Fitting a minibinder to a bacterial dienelactone hydrolase

The surface this binder covers on bacterial dienelactone hydrolase is a largely nonpolar stretch of beta strands flanked by helices. The 65-residue binder lays strands of its own along it, pairing backbone with backbone.

Target sequence: MRNRYVASVLNKAGFATLLFDLLTPEEEANRATVFDIGLLANRLVDVTGWLARRPGTAGLPVGYFGASTGAGAALAAAADERVEIAAVVSRGGRPDLAGTRLADVTAPTLLIVGGRDEQVLELNRQAKAAMTAECTISVIDGATHLFEEAGTLEQAAAQARDWFTRHVTGRPDAP

Starting binder: MPTIEEDGQYFDPETNEDRIIYSLYDEDGNLLATFEMSYGPGAGIRRLVADAFAGPADREDDERR

All structures and changes in binding described here are computed, and none is measured in the laboratory. Each variant is made from the best design so far, the incumbent, and compared with it. Mutations are always in the binder, and target residues are identified as such.

The first variant combines P2→T, L24→Y, E36→L and A50→I, and is predicted to stabilize the complex. In the binder's fourth strand, A50 reaches only target L18 and Y64, while isoleucine also meets F20, L44, L51 and V62, apparently filling spare nonpolar space. T2 and Y24 both hydrogen-bond to target D46, and L36 gives up a salt bridge to target R4 but keeps its backbone pairing. The credit cannot be divided, and all four mutations are carried forward.

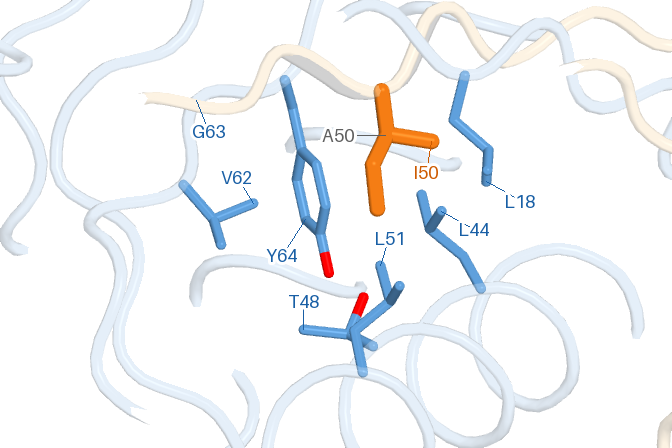
A50→I near target L18, L44, L51 and Y64, with the old side chain gray, the new one orange and target residues blue. Each close-up shows one of several predicted models, with close polar atoms joined by dashes; a bond that most other predictions lack is treated as absent in the text.

Variant 2, R19→H with E63→N, leaves predicted affinity essentially unchanged. Histidine removes a positive charge from beside target R4 but forms no lasting contact, and neither residue at helical position 63 engages the target. Relieving that repulsion seems to matter little, and the incumbent stays.

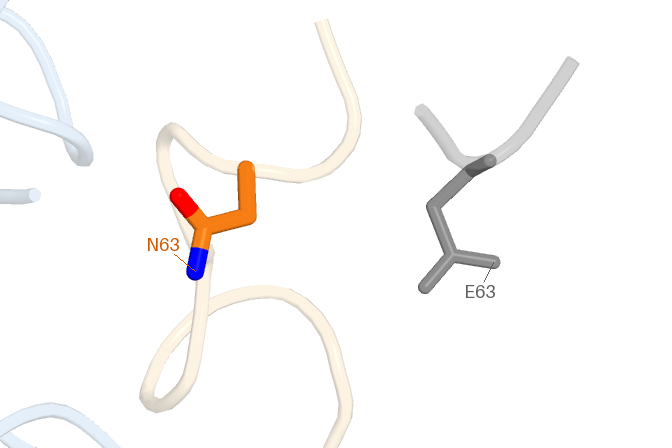
E63→N, with the old binder overlaid on the new pose and no target residue near enough to draw.

With M37→L and L48→I, variant 3 comes out ahead in the prediction and becomes the incumbent. M37, in the third strand, only grazes the target, whereas leucine settles against target L18. Position 48 exchanges target A16 and V62 for L51 and L60, keeping its backbone bonds. Both sites remain hydrophobic, so the gain plausibly comes from shape.

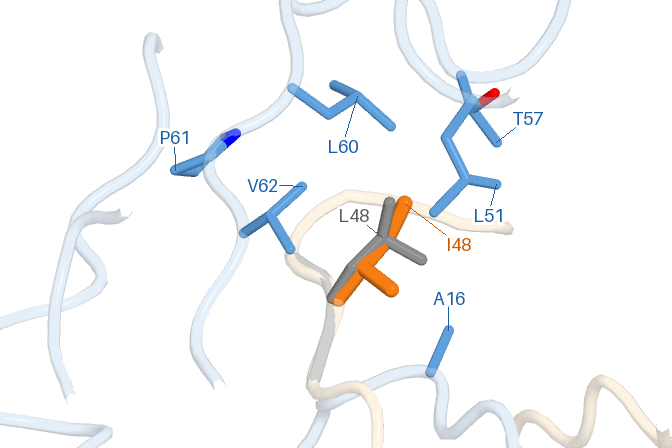
L48→I among target A16, L51, T57, L60 and V62.

Variant 4 introduces I4→W, A33→S and D58→E, and is computed to be neutral. Tryptophan extends from target W50 to F20, D46 and V47, serine bonds to the backbone of target D21, and E58 merely brushes the surface. Binder Y24 and F35 lose target V47, however, so the larger ring may just be taking over its neighbors' contacts. None is kept.

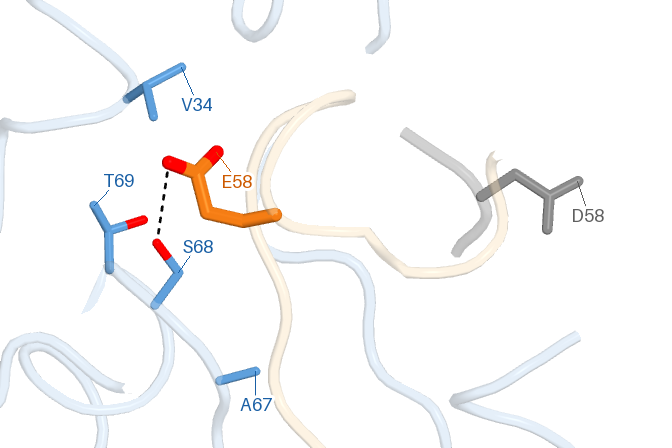
D58→E near target A67, S68 and T69, with the old binder overlaid on the new pose.

In variant 5, F35→M, D51→Q and D58→E together are expected to enhance affinity. Glutamine removes a charge from beside target L19 and F65, reaches A7 and bonds to the N3 backbone, which should suit this greasy site better. Methionine retains target L18, F20 and V47 but releases W50. In its loop, E58 now forms a salt bridge with target R91, although the same mutation brought no net gain in variant 4. This set becomes the incumbent.

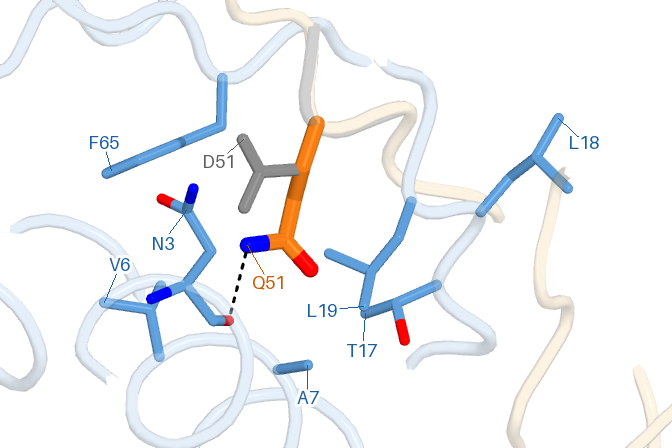
D51→Q beside target N3, A7, L19 and F65.

Y22→P and F53→L, in variant 6, are computed to be unfavorable and are discarded. Leucine preserves the phenylalanine's contacts with target N3, F20 and D21. Proline still touches target W50 but loses the tyrosine's hydrogen bond to R54, and it fits poorly in strands generally, making it the likelier cause.

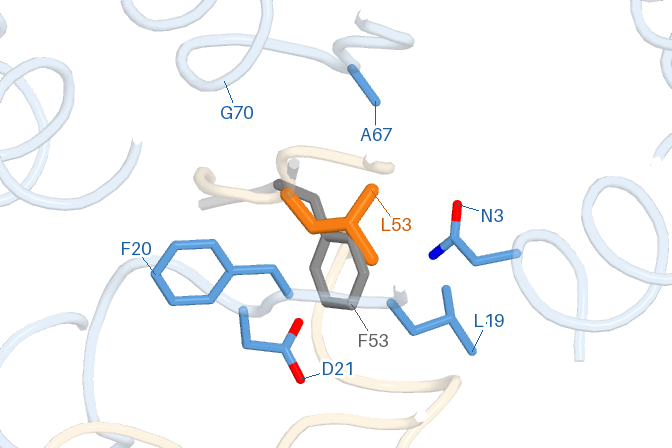
F53→L near target N3, F20 and D21.

Variant 7 pairs F53→I with E63→L and finishes level with the incumbent in the prediction. Both new side chains reach target L19, and position 53 keeps its backbone bonds, but binder A52 and A54 lose contacts nearby. Gains and losses may cancel, and neither mutation is adopted.

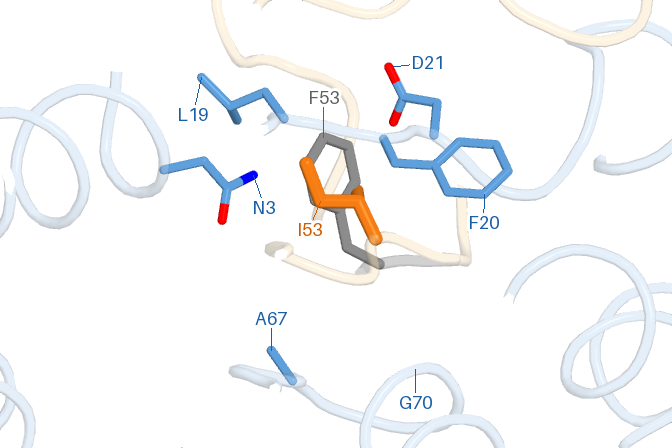
F53→I near target N3, L19, F20 and D21.

For L37→V and R46→Q, variant 8, the model finds no clear difference, so the incumbent stands. The shorter valine still rests on target L18, and loop position 46 only skims target L60 and P61 with either residue.

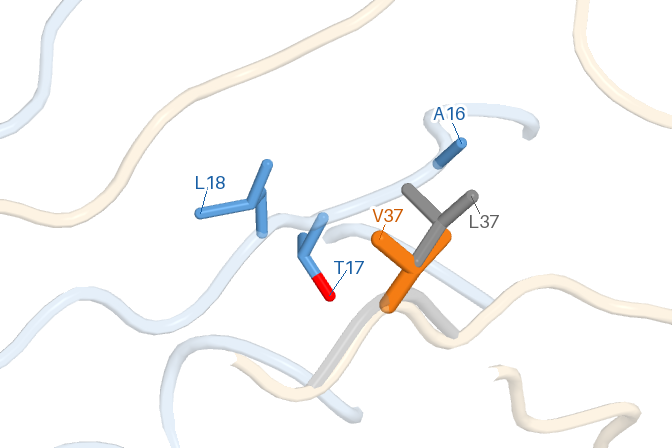
L37→V beside target A16, T17 and L18.

Variant 9 carries R19→A, M35→I, S38→N and R46→A, and is expected to reduce affinity sharply. I35 meets the same target residues as methionine, N38 keeps the backbone bonds to target N11 and T17, and A19 leaves the vicinity of target R4. Binder E17, L37 and Y39 lose packing, but the contacts do not readily explain so large a drop. The set is dropped.

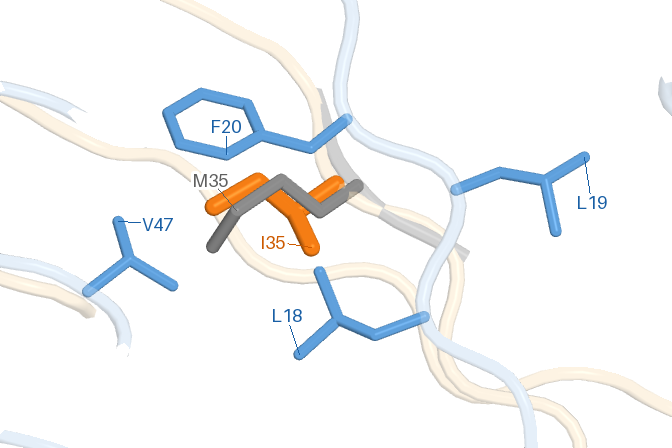
M35→I against target L18, F20 and V47.

L32→F, L37→S and A52→I put variant 10 far behind in the prediction. F32 leaves target R43 for F20, V47 and W50, and the polar S37 abandons target L18. I52 reaches more target residues than alanine but loses the backbone bond to A67. The whole pose shifts, detaching binder T2 and I4 from their partners, which suggests the added bulk does not fit the original arrangement. The incumbent is retained.

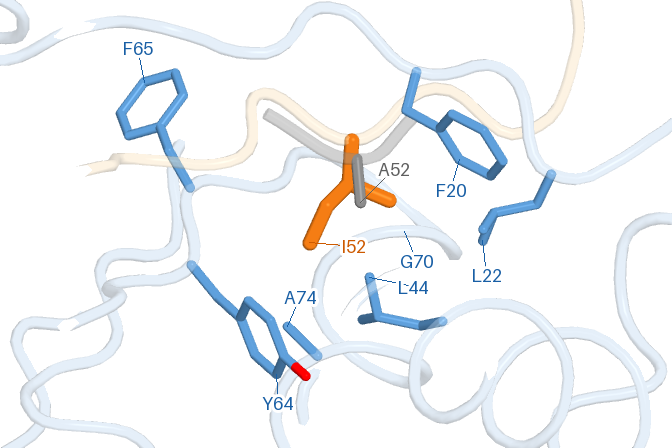
A52→I among target L22, L44, Y64, F65 and G70.

Variant 11, with A33→S, A52→P, F53→I and E63→L, is predicted to bind about as well as the incumbent and does not replace it. S33 bonds to the target D21 backbone, I53 packs only against target N3, and L63 makes no lasting contact. Proline keeps target L22 and L44 but forfeits backbone bonds to F65 and A67, so pairing near this end of the strand appears negotiable.

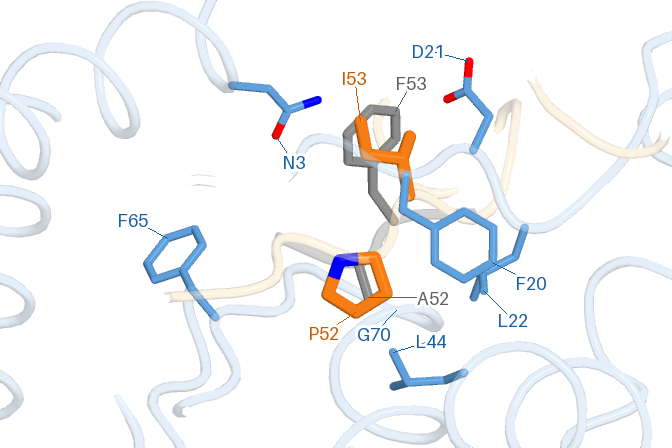
F53→I and A52→P near target N3, F20, L22, L44 and F65.

Variant 12 makes L37→I and V49→K, a pair predicted to destabilize the complex severely. I37 holds target L18 and adds W50. Valine sits among target L10, F15 and F164, and lysine brings a charge into much the same nonpolar pocket with no acidic partner. That is a plausible cost, though I37 may contribute, and both are rejected.

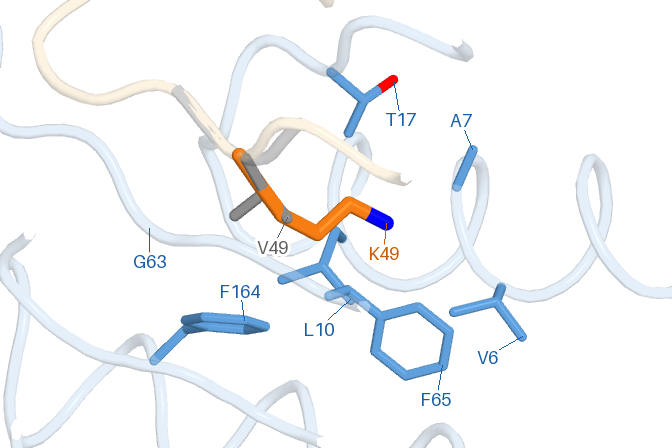
V49→K among target L10, T17, F65 and F164.

The combination T2→N, M35→Y and L37→I, variant 13, is computed to be strongly unfavorable. N2 loses the hydrogen bond to target D46, and Y35 loses target V47, as does binder Y24. I37 still touches target L18, but it has now appeared in two large predicted losses and cannot be cleared. Nothing is carried forward.

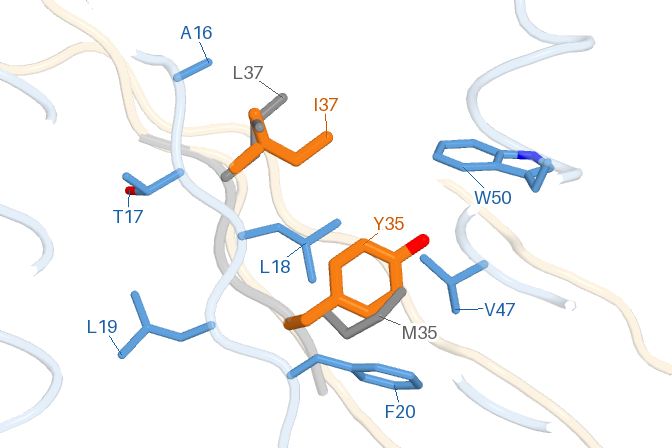
M35→Y and L37→I near target L18, F20, V47 and W50.

T2→S and R47→H make little predicted difference in variant 14, and the incumbent holds. Serine's hydroxyl preserves the bond to target D46. Histidine loses the bond to the target A13 backbone but covers F15, P61, V168 and T169 as arginine does, suggesting that packing matters more here than charge.

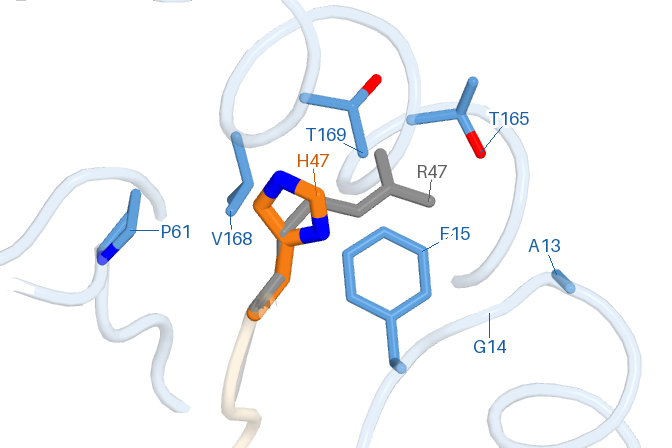
R47→H near target F15, P61, V168 and T169.

Variant 15 tests L32→A, M35→I and I50→L, and falls well behind in the prediction. Alanine no longer packs against target R43. Leucine, though an isomer of isoleucine, loses target L18, T48, L51 and V62 while gaining V47. I35 keeps its contacts, yet it also featured in variant 9, so any of these could be responsible. All are discarded.

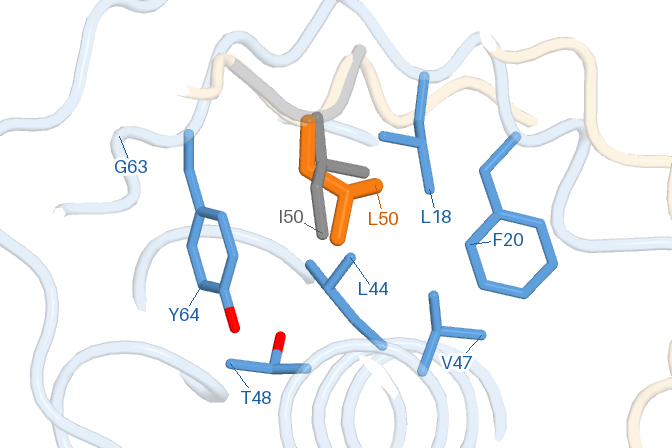
I50→L among target L18, F20, L44, V47 and Y64.

In variant 16, L31→S and V49→I are expected to leave affinity much as it is and are not adopted. Loop position 31 hardly meets the target with either residue. Isoleucine retains target L10, F15 and F164 and adds G63, so this pocket seems to accept a slightly larger side chain that stays nonpolar.

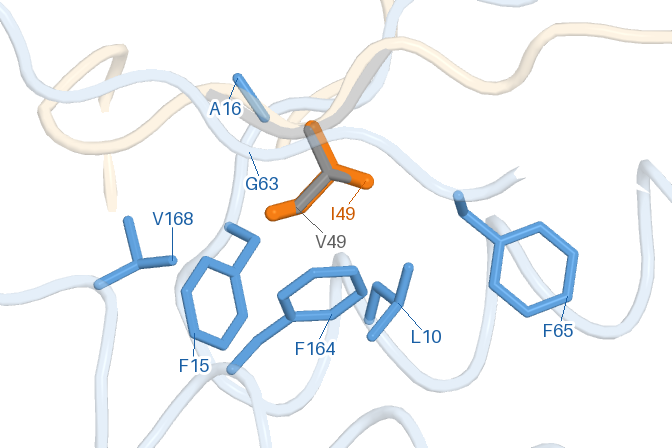
V49→I among target L10, F15, G63 and F164.

Variant 17 brings together Y24→F, R46→Q and R47→Y, with a neutral computed result that leaves the incumbent in place. F24 loses the hydrogen bond to target D46 but keeps the ring's packing, evidently the more useful feature. Y47 covers the same patch as arginine, and Q46 remains peripheral.

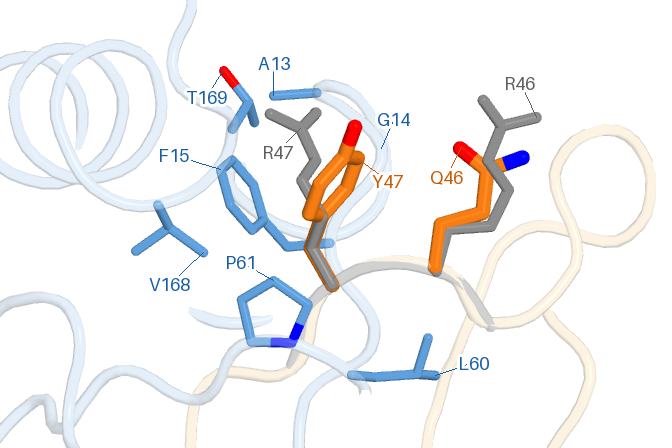
R47→Y and R46→Q near target F15, L60, P61 and V168.

Y24→F, F53→M and E63→Y, in variant 18, also tie with the incumbent in the prediction and are not kept. F24 packs as before, and methionine adds target L19. Y63 reaches target R4 and L19 and bonds to D21, yet these new contacts bring no net benefit.

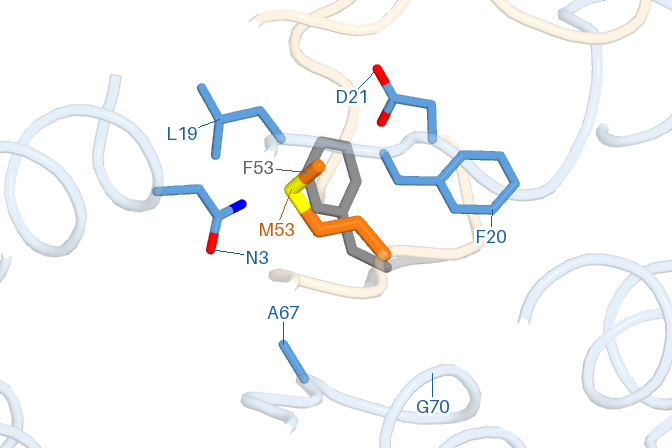
F53→M near target N3, L19, F20 and D21.

Variant 19, F53→L with E58→V, shows no appreciable change in predicted affinity and is set aside. Valine gives up the salt bridge to target R91, which therefore looks dispensable. Leucine maintains the contacts of position 53 and adds target L19, and its tolerance here points further toward proline as the problem in variant 6.

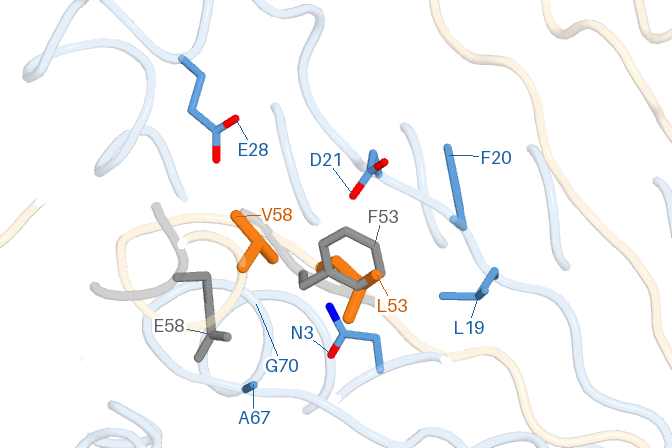
F53→L and E58→V near target N3, L19, D21 and A67.

The best design overall is variant 5, which also carries the mutations of variants 1 and 3. Its interface is modelled with confidence, and it comes out far ahead of the starting binder in the prediction.

Final binder: MTTIEEDGQYFDPETNEDRIIYSYYDEDGNLLATMLLSYGPGAGIRRIVIQAFAGPAEREDDERR

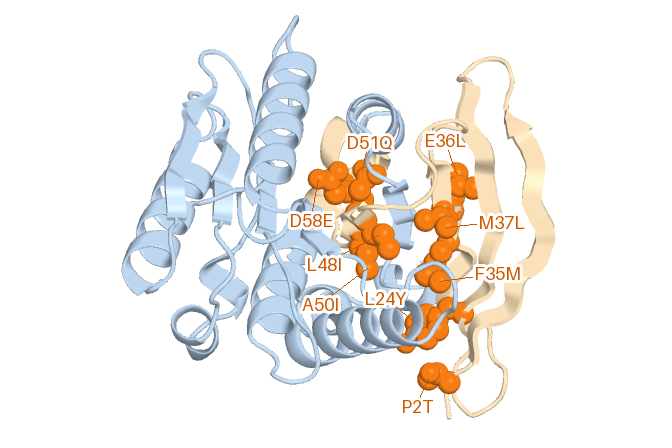
The final complex, with the target pale blue, the binder pale orange and side chains that differ from the start shown as orange spheres.

For this target, the predictions favor a binder whose strand at positions 47 to 53 pairs with the target backbone on both sides and fills the nonpolar spaces around it. The preferred pattern is isoleucine at 48 and 50, valine or isoleucine at 49, uncharged glutamine at 51 and a compact residue at 52. Around target L18, F20 and V47, it includes methionine at 35, leucine or valine at 37 and an aromatic ring at 24, with leucine at 32 against target R43 and a small hydroxyl side chain at 2 for target D46. Position 47 accepts arginine or a ring, position 53 accepts several hydrophobic residues, and 58 and 63 appear permissive.

The predictions argue against a charge at 49, proline at 22, added bulk at 32 and 52 together, isoleucine or tyrosine at 35, isoleucine or serine at 37, and leucine at 50. Each was tried only alongside other mutations, so these cautions remain inferences.